# A nanobody against a Sphingomonas RelE/ParE toxin

The target was a type II toxin-antitoxin system RelE/ParE family toxin from Sphingomonas naphthae.

Target sequence: MRIVWTGPAEADLGVTDDYWAQYSEESADAMLLRIHSAAAFLTGMPHAGQRLEDTAARKWTVRGTNYVLLYRVIGERLDILRVHHAAEDWRTFPE

Starting nanobody, numbered sequentially along the chain: DVQLQASGGGSVQAGGSLRLSCVASQNNLDQNRRGWYRQVPGSQRERVALIYSRFTFYAGSVEGRFTISRDNAKNSIYLQMNNLKPEDSAVYYCRAPGGIDYWGQGTQVTVSS

Predicted starting complex, target first:
């Protein structure tokens, strides 16, 4: 299964990198590695994420972080749509 | 441990170009966050450019003028610096995660007006 990072997801990675690098380069290293490792994990378990209502998209919390991957599966392609820093998004939904 | 060797610095007139190279002694570049940083004496190191997988990020002061790239077969990253300005003068360092001495000794870039 091939991972495709969309333009918005790539921009989210840049924002994430900028944020953590202001504390230390090691923090940015660790966070980007965790995010990429979570995407790689999903290629082996593409339906593990919680499906979002009214979409084909799913969300997956990156373990040990407040980051959530928004993704979808299209055949043999796993598209990462967003990398979102929002610990409450999926837990408060549906209200 | 990762050892890093940066090279390609030198003196150039404003408007000129230089290409920096950094060879890592180990580690596969396809999984690592690597980059170029610069430092003027008495200042903190400034992040210039990063490459991670297929993504690149640039400091605003160099965007559009500098390009980072990599060659996994040579375990190397590069920095193409175009339209150089006197304020680009600094010691340039490359960095890779997981090395104790990942900053190396750097390479001097001097841009004269």
């Amino acid at each position: 299964m091939r991972i495709v990072w969309t333009g918005p997801a790539e921009a989210d990675l840049g924002v994430t990198d900028d944020y953590w690098a202001q504390y230390s380069e090691e923090s940015a290293d660790a966070m980007l590695l965790r995010i990429h490792s979570a995407a790689a994990f999903l290629t082996g378990m593409p339906h593990a994420g919680q499906r979002l209502e009214d979409t084909a998209a799913r969300k997956w919390t990156v373990r040990g972080t407040n980051y959530v991957l928004l993704y979808r599966v299209i055949g043999e392609r796993l598209d990462i749509l967003r990398v979102h820093h929002a610990a409450e998004d999926w837990r408060t939904f549906p209200e | 441990d990762v050892q890093l060797q940066a090279s390609g610095g030198g003196s150039v007139q404003a408007g000129g170009s230089l290409r920096l190279s950094c060879v890592a002694s180990q580690n596969n570049l396809d999984q690592n966050r690597r980059g170029w940083y610069r430092q003027v004496p008495g200042s903190q190191r400034e992040r210039v450019a990063l490459i991670y997988s297929r993504f690149t990020f640039y400091a605003g002061s160099v965007e559009g003028r500098f390009t980072i790239s990599r060659d996994n077969a040579k375990n190397s990253i590069y920095l193409q610096m175009n339209n150089l300005k006197p304020e680009d003068s600094a010691v340039y360092y490359c960095r890779a995660p997981g090395g104790i001495d990942y900053w190396g000794q750097g390479t001097q870039v001097t841009v004269s007006s």

All structures and effects described here came from computation, and none was measured by experiment.

## The CDR1 and CDR2 side chains

When introduced into this binder, R33N and Y52I impaired predicted binding. The binder's Arg33, in CDR1, had formed salt bridges with target Asp17, Glu25 and Asp29, while Tyr52, in CDR2, had packed against target Leu32 and His36. The variant could not be placed reliably. Losing a positive charge amid carboxylates was a plausible cause, but so was losing the ring.

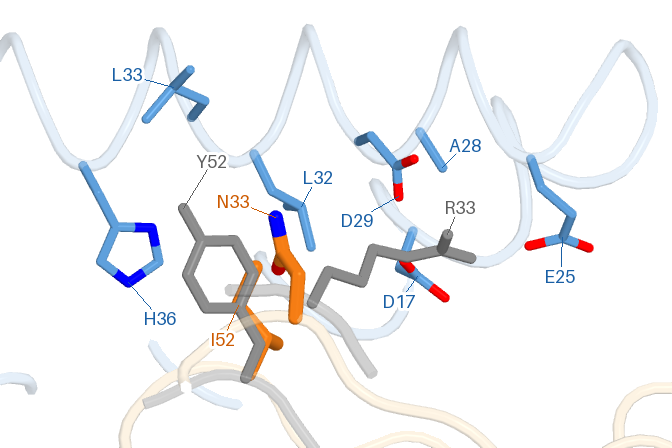
R33N and Y52I laid onto the earlier pose near target Asp17, Glu25, Asp29, Leu32 and His36, with old side chains gray, new ones orange and target residues blue. Only one of the repeated predictions is pictured each time, with dashes for its possible hydrogen bonds; the text goes by what most predictions agree on, which may be fewer bonds.

With N32V and Y52F, predicted affinity improved, and this variant became the running best. Phe52 gave up tyrosine's hydrogen bonds to the backbone of target Leu32 and Leu33 but still rested on Leu32 and His36, suggesting that the hydroxyl was dispensable. Binder Ser53 gained a hydrogen bond to His36. Neither asparagine nor valine at CDR1 position 32 touched the target consistently, and the mutations shared the credit.

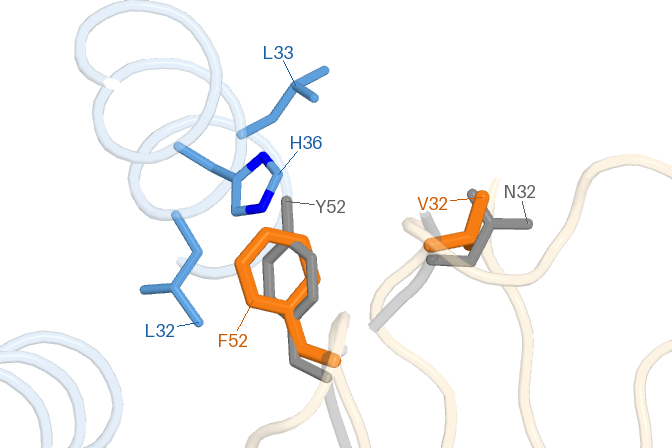
Y52F and N32V beside target Leu32, Leu33 and His36.

Once L50A and F52L were in the sequence, expected affinity was much lower, and no dependable pose emerged. In CDR2, Leu50 had only grazed target Asp17, whereas Phe52 had packed on Leu32 and His36. The missing aromatic face seemed the likelier cause, although Leu50 might have supported the loop.

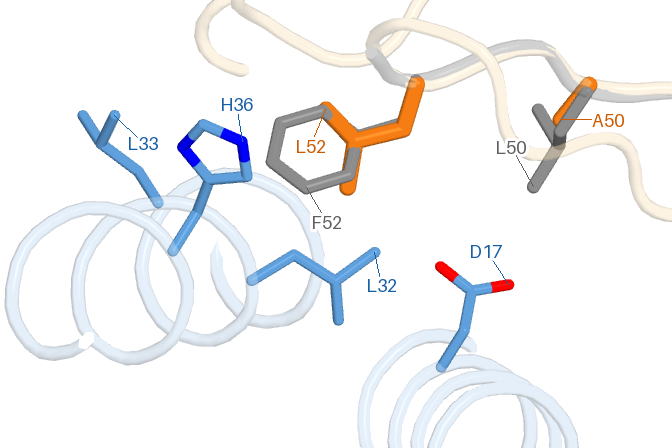
F52L and L50A laid onto the earlier pose near target Asp17, Leu32, Leu33 and His36.

L29S probably improved binding, according to the prediction, and was carried forward. Neither leucine nor serine at this CDR1 position made a lasting contact with the target. The only new interaction put binder Asp101 near the like-charged target Glu26, so the contacts did not explain the gain.

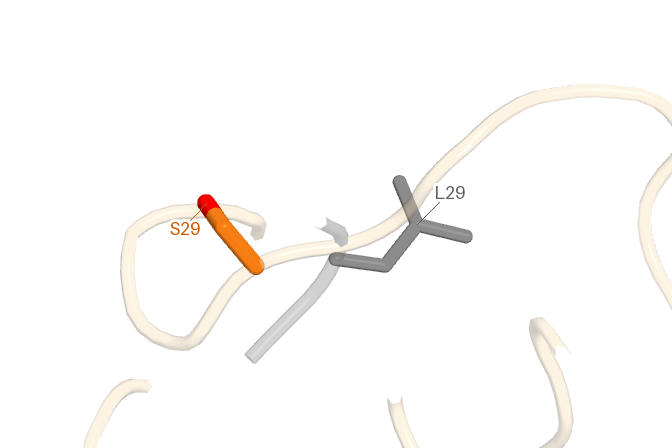
L29S, with no target residue close enough to be drawn.

## CDR3 and the acidic patch

Per the model, binding after R33M and P97R moved sharply downward relative to the running best, leaving no trustworthy pose. Methionine could not reproduce the salt bridges of binder Arg33. In CDR3, arginine replaced a compact proline that had rested against target Asp29. Either mutation could have been responsible.

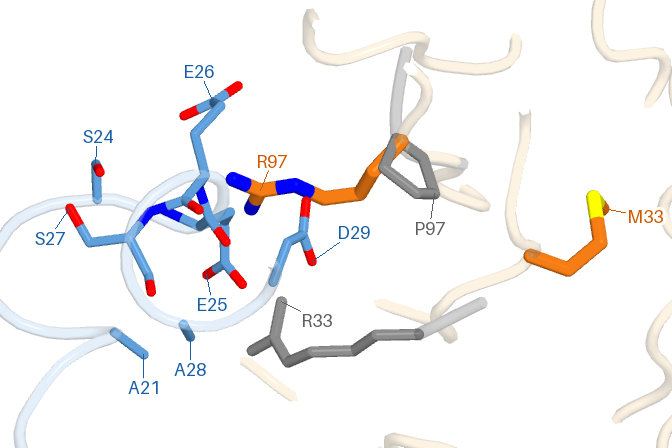
R33M and P97R laid onto the earlier pose near target Glu25, Glu26, Ala28 and Asp29.

Introduced together, P97R and G98S severely impaired predicted binding. Binder Arg33 was retained, yet the placement was again uncertain. Gly98 had made no stable target contact, but exchanging both proline and glycine could have altered the shape of CDR3.

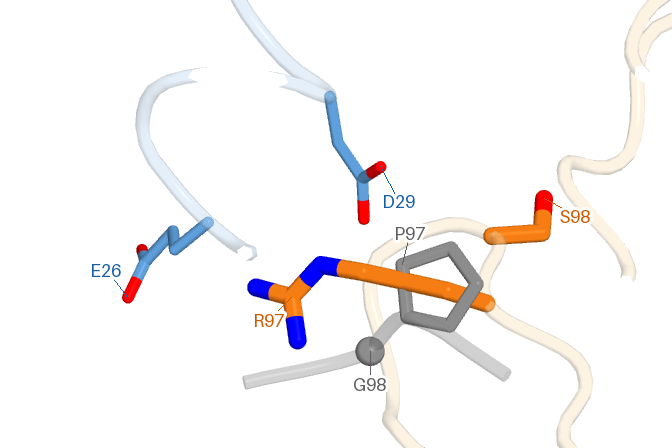
P97R and G98S near target Glu26 and Asp29.

With P97R alone, predicted affinity worsened greatly and the pose remained unresolved. This mutation was therefore sufficient for a loss like those of the preceding pairs. Although arginine complemented the charge of target Asp29, the site apparently needed proline's small size or its restraint on the backbone.

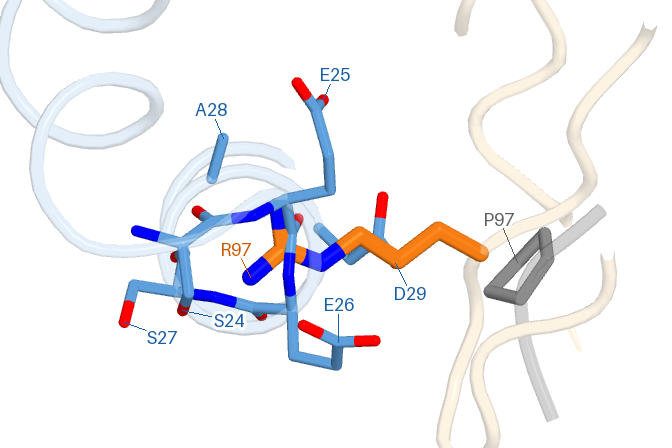
P97R laid onto the earlier pose near target Glu25, Glu26 and Asp29.

Once S53D and P97R were both present, expected affinity was far lower, with no credible pose. Ser53, in CDR2, had hydrogen-bonded to and packed on target His36. Because P97R was so damaging by itself, this variant revealed little about the aspartate.

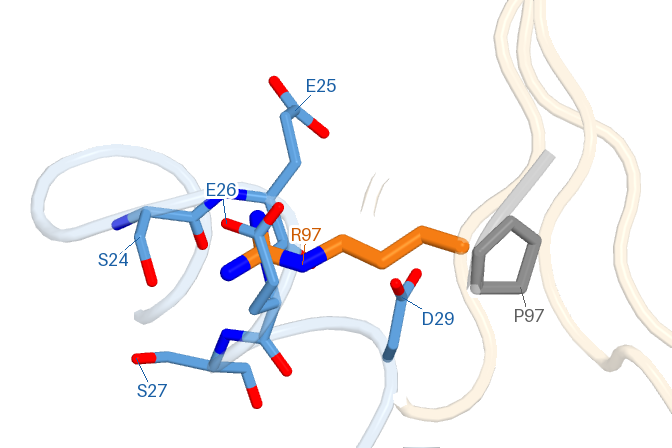
P97R laid onto the earlier pose near target Ser24, Glu25, Glu26 and Asp29.

## Around target Trp5, His36 and Asp29

S53D with F55V probably improved binding in the model, and both entered the running best. Binder Asp53 still packed on target His36 but now hydrogen-bonded to Trp5, whose indole NH is a natural partner for a carboxylate. Val55, also in CDR2, kept phenylalanine's contacts with target Trp5 and Glu10 but lost Leu13.

Binder Phe52 now reached Trp5 and Leu13, Val32 met His36, and Asp101 no longer lay close to target Glu26. The smaller residue at 55 may have let the neighboring ring settle in, though neither mutation was tested alone.

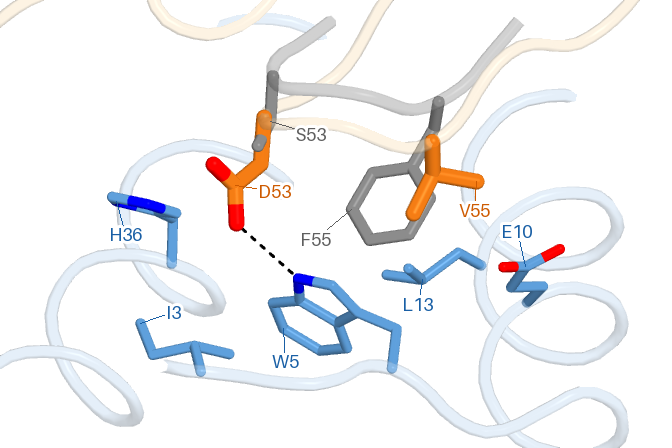
F55V and S53D near target Trp5, Glu10, Leu13 and His36.

Modelled binding after F52W moved steeply downward relative to the running best. The binder's tryptophan kept contact with target Leu13 and Leu32 but lost Trp5 and His36. The larger indole presumably could not sit where the phenyl ring had, so aromatic character alone was not enough.

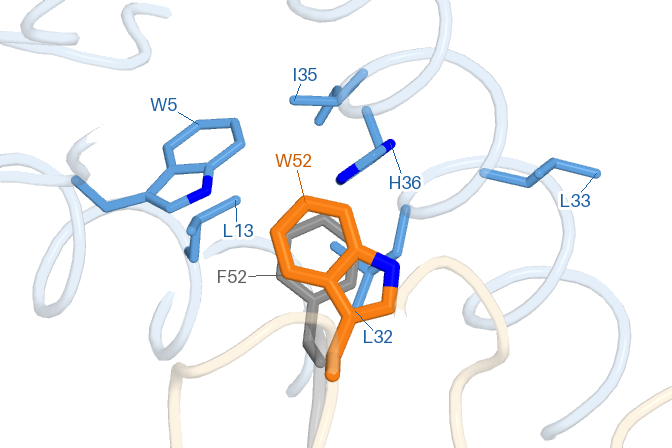
F52W among target Trp5, Leu13, Leu32 and His36.

When introduced into the binder, S29Y and R95D greatly weakened predicted binding, and the variant found no reliable placement. Ser29 had only brushed target Leu33, but Arg95, in CDR3, had packed on target Glu25 and formed a salt bridge with Asp29. Charge reversal likely turned attraction into repulsion, although the bulky tyrosine could have contributed.

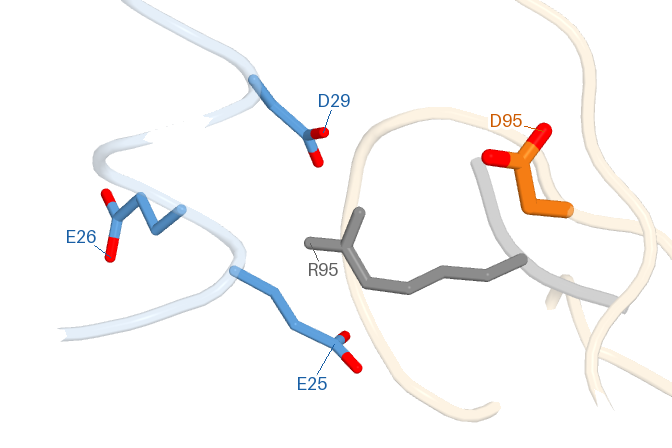
R95D near target Glu25, Glu26 and Asp29.

With V55A, predicted affinity worsened. Alanine still touched target Glu10 but no longer reached Trp5, and a new contact between binder Phe57 and Glu10 did not compensate. Valine's branched side chain appeared to supply useful packing that a methyl group could not.

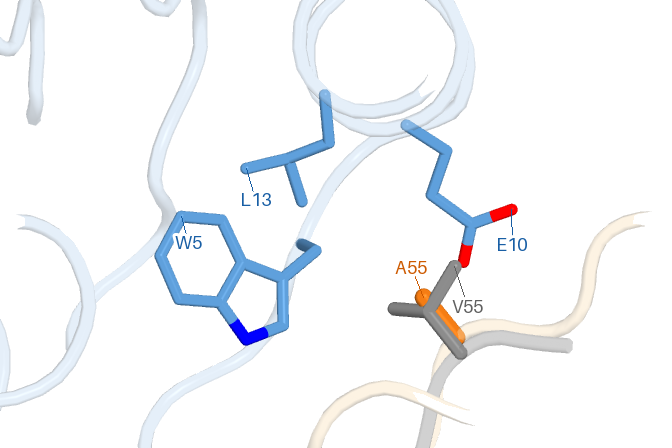
V55A near target Trp5, Glu10 and Leu13.

Once F52Q and D53E were in place, expected affinity was much lower and the pose uncertain. Glutamine put a polar amide where the binder's ring had lain among target Trp5, Leu13, Leu32 and His36. Glutamate kept the charge of Asp53, but its extra length may have spoiled the hydrogen bond to Trp5. These effects could not be separated.

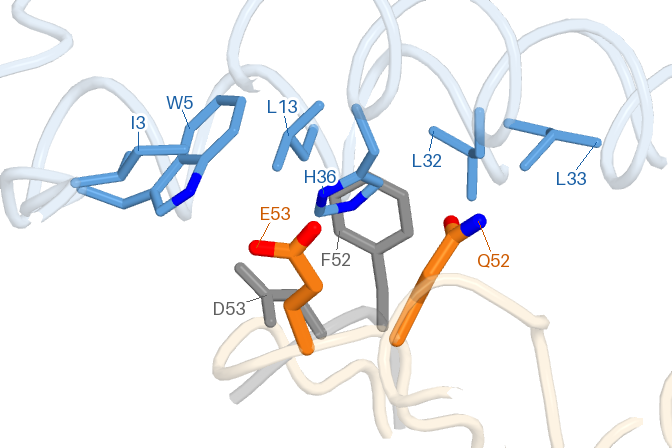
F52Q and D53E near target Trp5, Leu13, Leu32 and His36.

## Along the target helix from Glu25 to His36

R33Q with P97S probably impaired binding severely, in a prediction that also shifted the pose. Binder Gln33 lost arginine's salt bridges, instead hydrogen-bonding to the backbone of target Leu32 and packing on Leu33. Ser97 left target Asp29 and only skimmed Leu33.

In the binder's framework, Tyr37 lost its hold on target Glu25, and Arg47 traded its salt bridge to Asp18 for one to Asp29. The shift suggested that Arg33, Pro97 or both had held the binder in register.

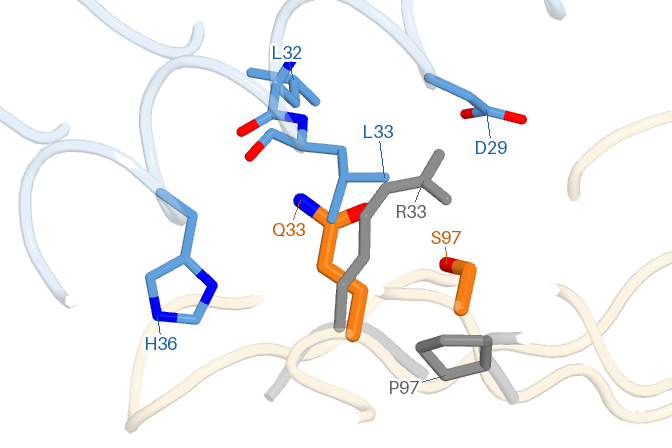
R33Q and P97S near target Asp29, Leu32, Leu33 and His36, with the old binder laid onto the new pose.

Per the model, binding after F52I and G98L fell far below that of the running best. Binder Ile52 retained target Leu32 and His36 but lacked the ring's reach to Trp5 and Leu13. Leu98 gained packing on target Ala30, while binder Pro97 lost Asp29 and Arg33 lost its hydrogen bond to the Glu25 backbone. Both regions were disturbed, so neither mutation could take all the blame.

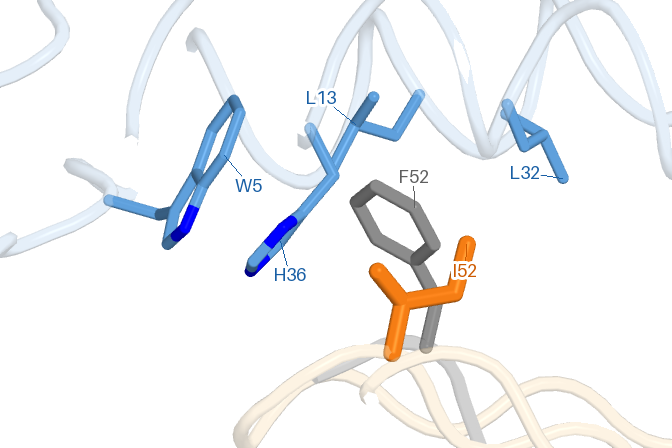
F52I near target Trp5, Leu13, Leu32 and His36.

When introduced alone, V32A impaired predicted binding. Binder Val32 had by now come to pack on target Leu33 and His36, and alanine held neither. Binder Gln31 picked up His36, but Phe52 lost target Trp5. Valine thus seemed both to cover the helix and to help position the CDR2 ring.

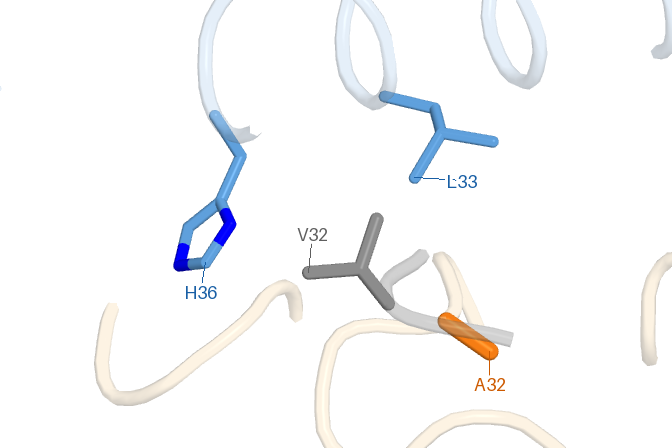
V32A beside target Leu33 and His36.

## The whole interface

The best design overall carried L29S, N32V, Y52F, S53D and F55V. It was predicted to bind far better than the starting nanobody, with a confidently modelled interface.

Final sequence: DVQLQASGGGSVQAGGSLRLSCVASQNNSDQVRRGWYRQVPGSQRERVALIFDRVTFYAGSVEGRFTISRDNAKNSIYLQMNNLKPEDSAVYYCRAPGGIDYWGQGTQVTVSS

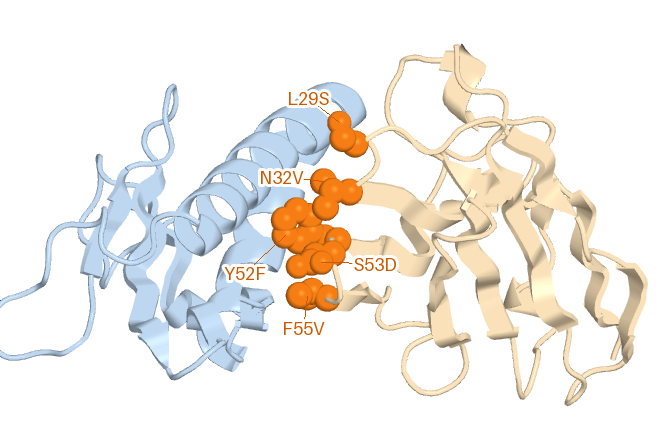
The final complex, with the target pale blue, the binder pale orange and side chains that differ from the start as orange spheres.

The predictions favored positive charge against the target's acidic patch: binder Arg33 facing Asp17, Glu25 and Asp29, Arg47 facing Asp17 and Asp18, and Arg95 facing Asp29. Binder Tyr37 and Trp103 packed on Glu25, and Pro97 on Asp29. Every variant that replaced Arg33 or Arg95 fared worse, although each carried a second mutation.

On the more hydrophobic surface, the predictions favored phenylalanine at binder position 52, among target Trp5, Leu13, Leu32 and His36. Around it they favored valines at 32 and 55 and, in that company, an aspartate at 53 hydrogen-bonded to Trp5, while Phe57 covered target Leu13 and Gly14. Serine was preferred to leucine at binder position 29 for no evident reason.

The clearest choices to avoid were arginine at 97, tryptophan at 52, and alanine at 32 or 55. Nonaromatic residues at 52 also fared poorly, though only in paired mutations. In these models, charge and hydrophobicity were rewarded only when the side chain also fitted its site.